# Nanobody variants against a streptococcal single-stranded DNA-binding protein

The target, single-stranded DNA-binding protein from Streptococcus: MNNTNLIGRLTKKAELYQTPDKKTYARFTIAINRKKKAGGSGSEADFIPCIIWGKAAENLVNWTDKGTLISLEGELRTRNYEKDGQRHFVMEVWSTFFQVLSKPANDN

The starting nanobody, numbered sequentially along its chain: QLQLVESGGGLVQAGGSMRLSCAASRNIANYHLGWHRQAPGKQRELVAKIIEDYTGYADSVKGRFTISRDNTKNTVYLQMNSLKVEDTAVYYCAAYDNRGNENYWGQGTQVTVSS

All structures and effects on binding described here come from computation, not from experiment.

## The surface around target W63

Q: What do the nanobody replacements K49->G, Y96->G and R99->Q do together?

A: Predicted affinity falls sharply, so the starting design remains the baseline. There, K49 in CDR2 forms a salt bridge with target D65, and both K49 and Y96 in CDR3 lie against target W63, while R99 only grazes the target. Glycine has no side chain to make such contacts, and the variant finds no reliable pose, though no single replacement can be blamed.

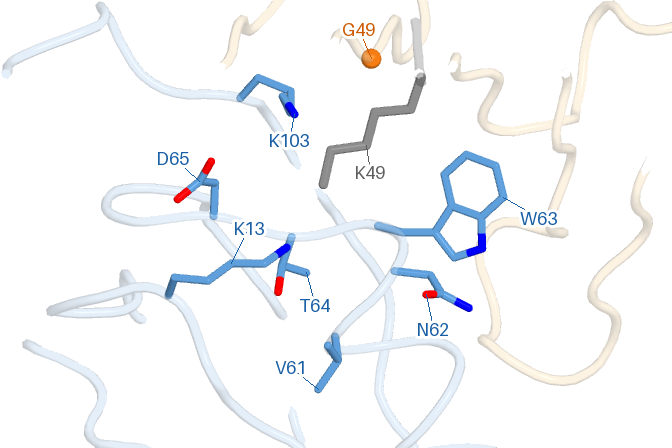
K49->G near target N62, W63, T64 and D65, with the old side chain in gray, the new residue in orange and target residues in blue. Each close-up shows one of several predicted models, with close polar atoms joined by dashes; some don't hold up in repeat predictions, and the text doesn't count them.

Q: How does G34->R fare alongside R99->N?

A: This variant ranks far worse. G34 in CDR1 sits just within reach of target W63, and a long, charged arginine may not fit there. With two replacements and no dependable pose, that is only an inference.

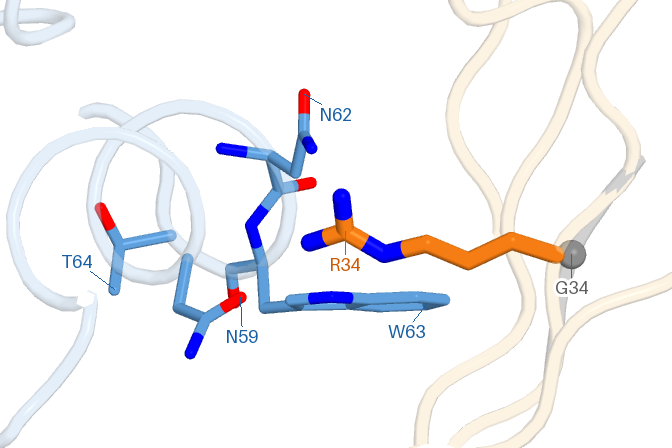
G34->R laid onto the baseline's pose, near target N59, N62, W63 and T64.

Q: What happens with Y96->V alone?

A: The nanobody is predicted to bind much worse. The tyrosine ring rests on N59 and W63 in a target helix. Valine, although hydrophobic, is probably too short to cover that surface, and no convincing complex emerges.

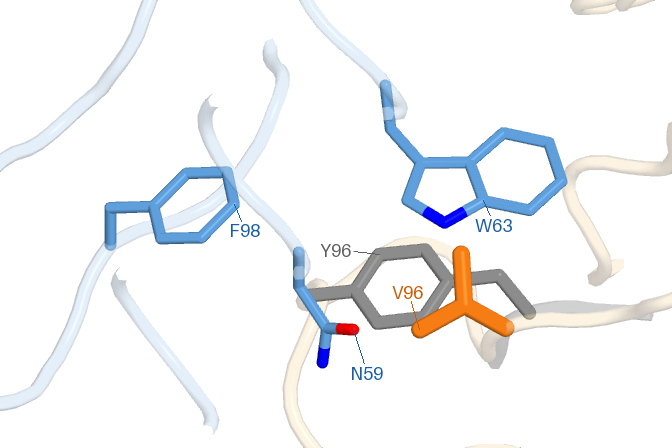
Y96->V beside target N59, W63 and F98.

Q: And Y96->I, paired with L33->V?

A: Predicted affinity again drops steeply, and the pose is uncertain. L33 in CDR1 only brushes target W63, so the previous variant makes the loss of the ring at 96 the likelier cause.

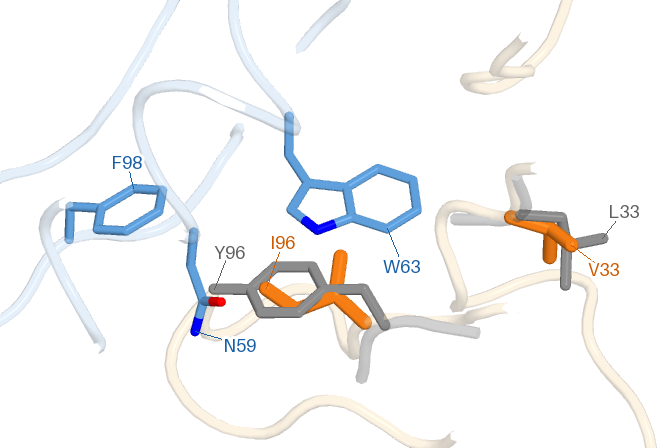
Y96->I and L33->V with target N59, W63 and F98.

## The target's strand, loops and helix

Q: What comes of combining Y54->L, N98->G and N101->I?

A: The combination ranks far worse and has no settled pose. In the baseline, Y54 in CDR2 hydrogen-bonds to target D65 and leans on target K103 and P104. In CDR3, N98 meets target Q99 and V100, and N101 meets target F97. Any of these contacts could matter.

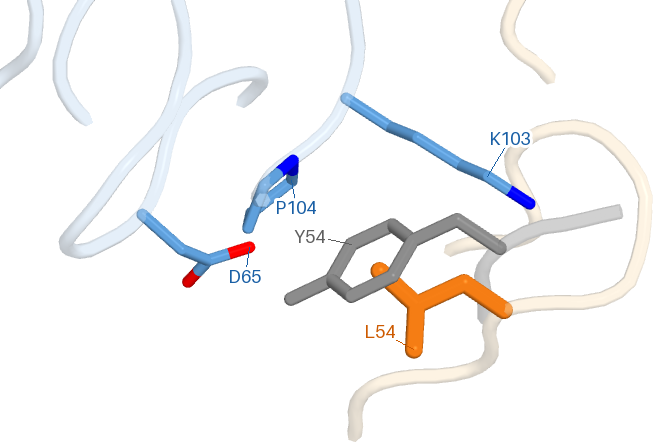
Y54->L near target D65, K103 and P104.

Q: What does N98->W do by itself?

A: It is predicted to impair binding. Asparagine fits against target strand residues Q99 and V100 and hydrogen-bonds to the latter's backbone. Tryptophan loses that bond and hardly reaches either residue, suggesting that a compact polar group suits this strand better than bulk.

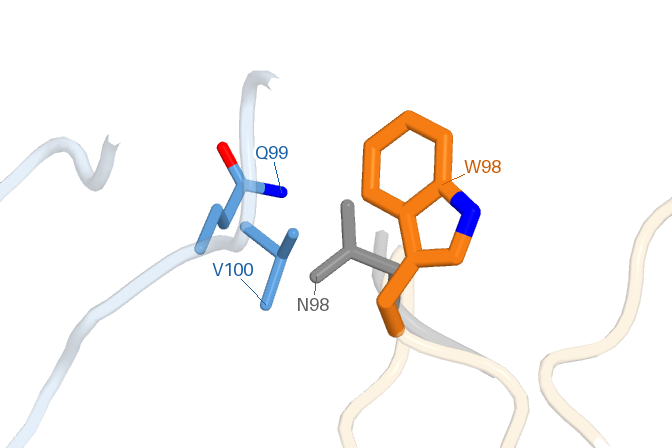
N98->W beside target Q99 and V100.

Q: How do G34->F, I51->M and Y96->L perform as a set?

A: They rank far below the baseline, with no reliable placement. G34 and CDR2's I51 originally skim target W63, while Y96 lies against it. Crowding at 34 and the missing ring at 96 are both plausible causes.

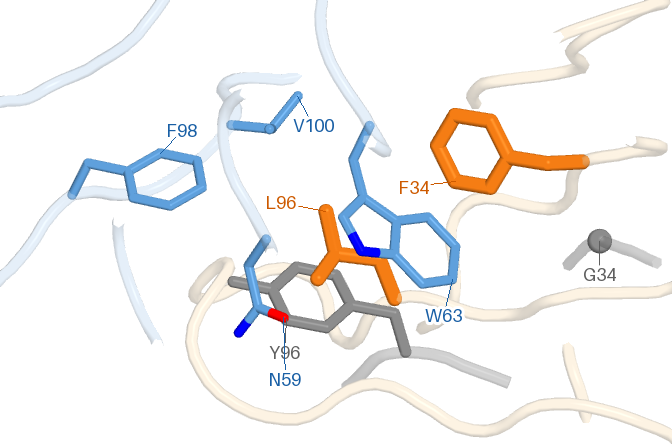
Y96->L and G34->F with target N59, W63, F98 and V100.

Q: What about D53->Q with N101->V?

A: Predicted affinity falls. D53 in CDR2 forms a salt bridge with target K103, whereas neutral glutamine makes no lasting contact. Valine at 101 still touches target F97. The lost bridge is the visible difference, but either replacement could be responsible.

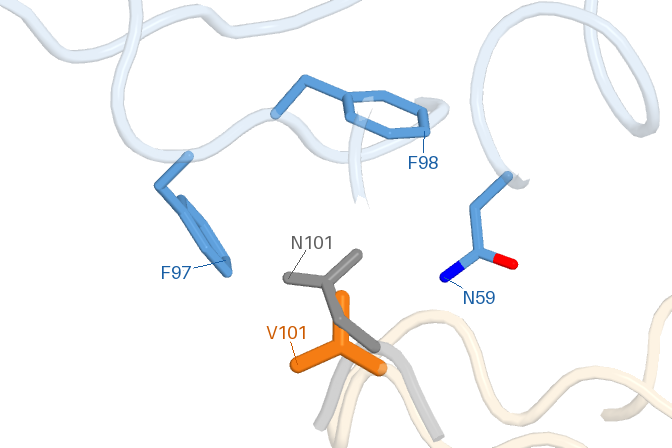
N101->V near target N59, F97 and F98.

Q: What is the effect of G34->I alone?

A: It is predicted to impair binding severely, leaving no credible pose. This isolates position 34. Glycine makes little contact with target W63, so its value probably lies in the room it leaves or the backbone shape it allows.

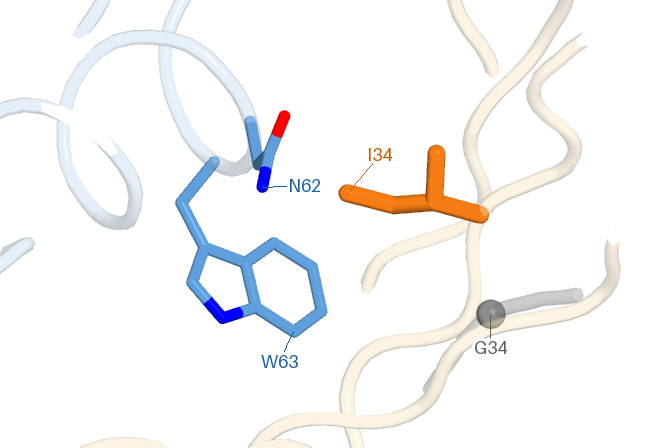
G34->I next to target N62 and W63.

Q: Where does a variant with L33->I, Y54->F and Y96->F land?

A: It ranks worse. Both rings keep their packing and position 33 stays marginal, but F54 lacks the hydroxyl that bonds to target D65. That loss may contribute. New contacts, from nanobody E52 to target K103 and from the nanobody's N101 backbone to target N59, do not make up the difference.

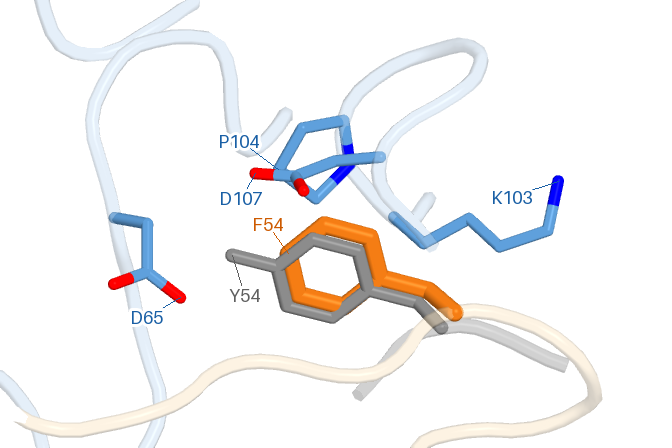
Y54->F with target D65, K103, P104 and D107.

Q: What follows from K49->I plus N98->Y?

A: Predicted affinity falls a long way, and no clear pose remains. Although K49 sits near the like-charged target K13, it pairs with target D65 and hydrogen-bonds to the target backbone at N62 and T64. Isoleucine can do neither. A ring at 98 may add to the cost, given the tryptophan result.

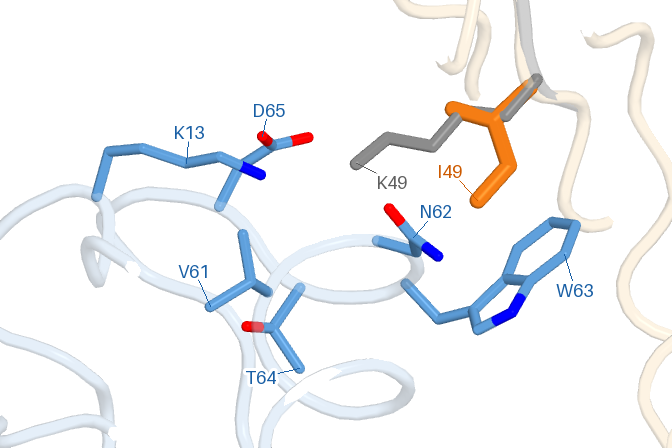
K49->I laid onto the baseline's pose, near target K13, N62, W63, T64 and D65.

## The CDR3 loop and the CDR2 side

Q: How does R99->L compare with the baseline?

A: It ranks about the same and is not kept. Arginine only grazes target F97 and Q99, and leucine grazes just the latter. Charge seems to matter little at this peripheral position.

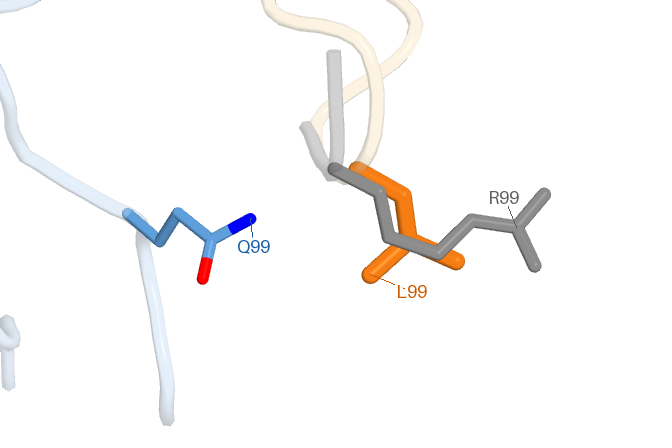
R99->L beside target Q99.

Q: And the neighbouring replacement, G100->T?

A: Predicted affinity rises, and this variant becomes the baseline. Neither residue makes a lasting target contact, but the backbone of nanobody N98 gains a hydrogen bond to target Q99. Threonine is less flexible than glycine and may help indirectly by shaping CDR3.

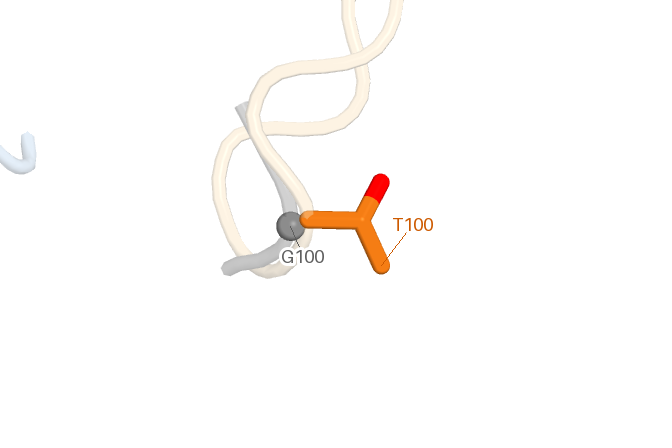
G100->T, with no target residue close enough to be drawn.

Q: What do G34->W and I51->E do on this background?

A: The variant is predicted to bind far worse and cannot be placed with confidence. In the baseline, I51 now rests against target W63. Glutamate would put a charge beside that ring, while tryptophan adds bulk at 34, where isoleucine already fares badly. Either could explain the drop.

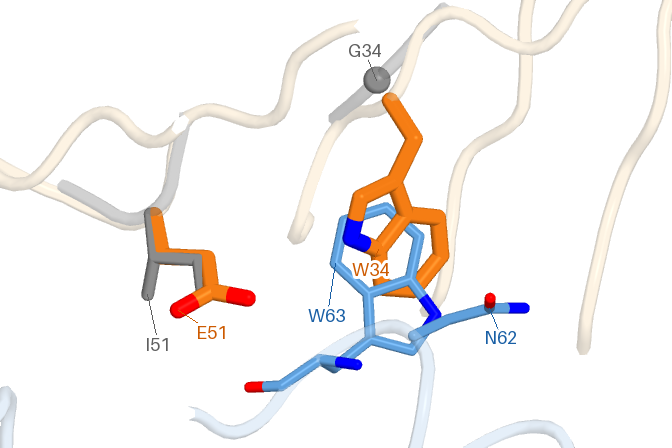
I51->E and G34->W laid onto the baseline's pose, near target N62 and W63.

Q: How does L33->M fare with N101->G?

A: The pair ranks better, and both enter the baseline. N101 had touched target F97 and bonded to the backbone of target F98. Glycine instead uses its own backbone to hydrogen-bond to target N59. M33 still only brushes target W63, so the shift in CDR3 looks the likelier cause, though it is not isolated.

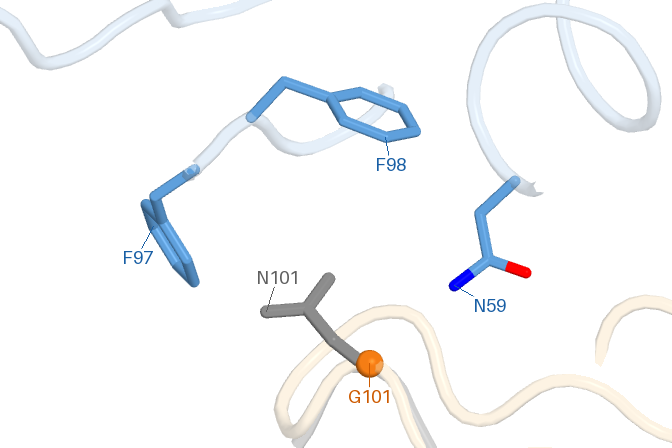
N101->G with target N59, F97 and F98.

Q: What happens with D53->G?

A: Predicted affinity is essentially unchanged, and the baseline keeps D53. The salt bridge to target K103 disappears at no evident cost, perhaps because water competes for such charges. In hindsight, N101->V looks more suspect in its pairing with D53->Q.

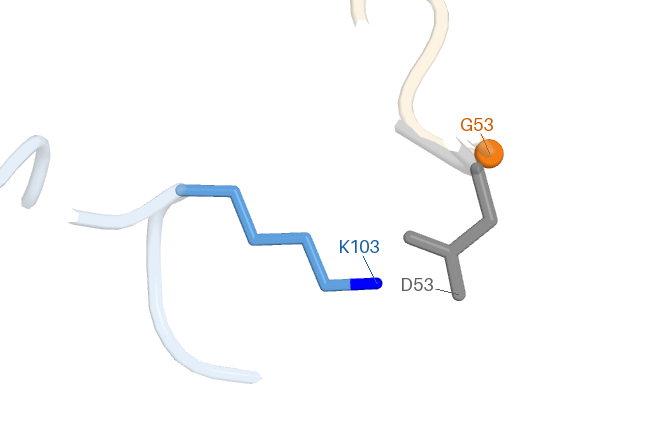
D53->G near target K103.

Q: What results from Y96->M with G101->S?

A: This variant ranks worse. Serine preserves the backbone bond to target N59. Methionine still reaches target W63 but loses tyrosine's contact with target N59, which fits a preference for a broad ring at 96, although serine may share the blame.

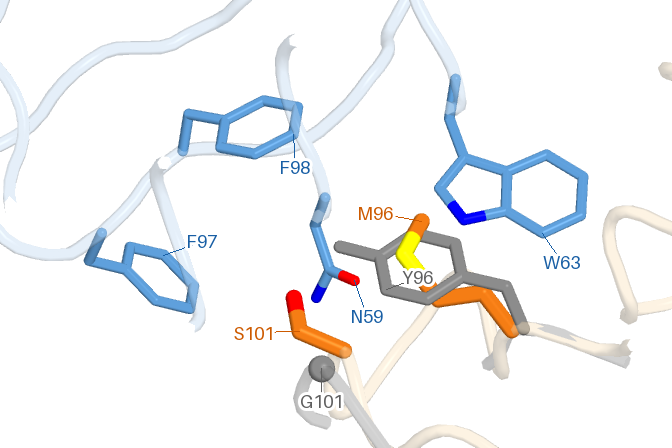
Y96->M and G101->S with target N59, W63, F97 and F98.

## CDR1 against target W63 and V100

Q: What do A29->T, H32->F and M33->L do together?

A: They are predicted to improve binding and are all carried forward, returning position 33 to leucine. Position 29 makes no steady target contact, and 33 remains marginal. Like histidine, F32 sits against target W63 and V100, so the contacts alone do not explain the gain. Its less polar ring may suit these hydrophobic partners better.

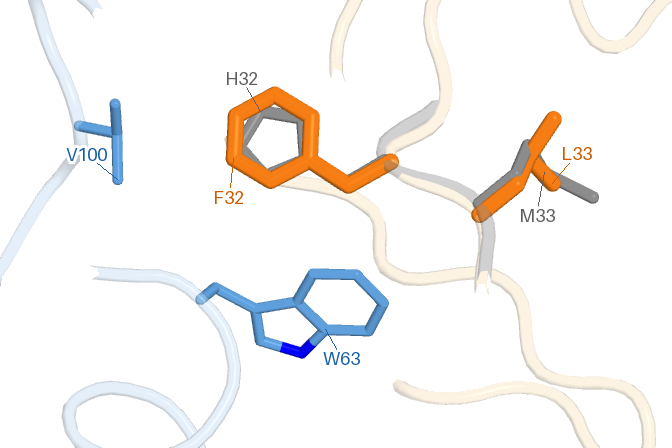
H32->F and M33->L beside target W63 and V100.

Q: What is the effect of F32->N?

A: Predicted affinity falls sharply, and the baseline stands. Asparagine still touches target W63 but loses target V100, and the bond from nanobody G101 to target N59 also disappears. A ring seems to be needed to span the two hydrophobic residues.

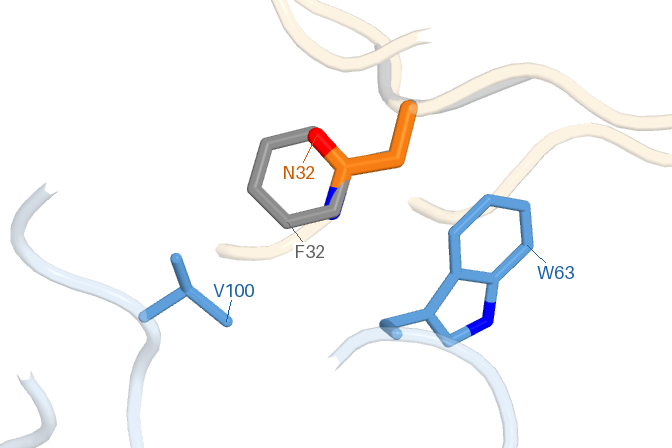
F32->N beside target W63 and V100.

## What this target wants from a binder

The best design carries A29->T, H32->F, G100->T and N101->G. It ranks far better than the start and has a confidently predicted interface.

Its sequence: QLQLVESGGGLVQAGGSMRLSCAASRNITNYFLGWHRQAPGKQRELVAKIIEDYTGYADSVKGRFTISRDNTKNTVYLQMNSLKVEDTAVYYCAAYDNRTGENYWGQGTQVTVSS

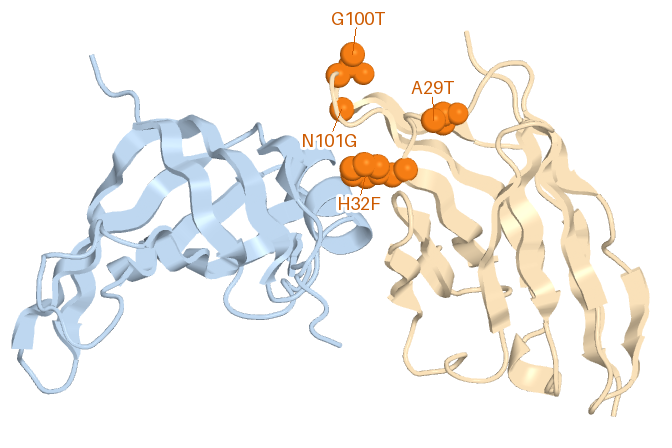
The final complex, with the target in pale blue, the nanobody in pale orange and side chains that differ from the start as orange spheres.

The predictions favor a binder that surrounds target W63. That means an aromatic ring at nanobody position 32 that also reaches target V100, tyrosine at 96 that also covers target N59, and glycine at 34. The best design keeps hydrophobic I51 against the same tryptophan.

Around that core, they favor a polar rim, with a compact N98 bonding to the target strand and with K49 and Y54 engaging target D65, though the evidence for the last two comes only from combined replacements. In CDR3, threonine is favored over glycine at 100, and glycine probably suits 101. Nanobody D53 and R99 appear more tolerant of change.

The predictions argue against bulk at 34, aliphatic side chains at 96, large rings at 98 and a small polar residue at 32.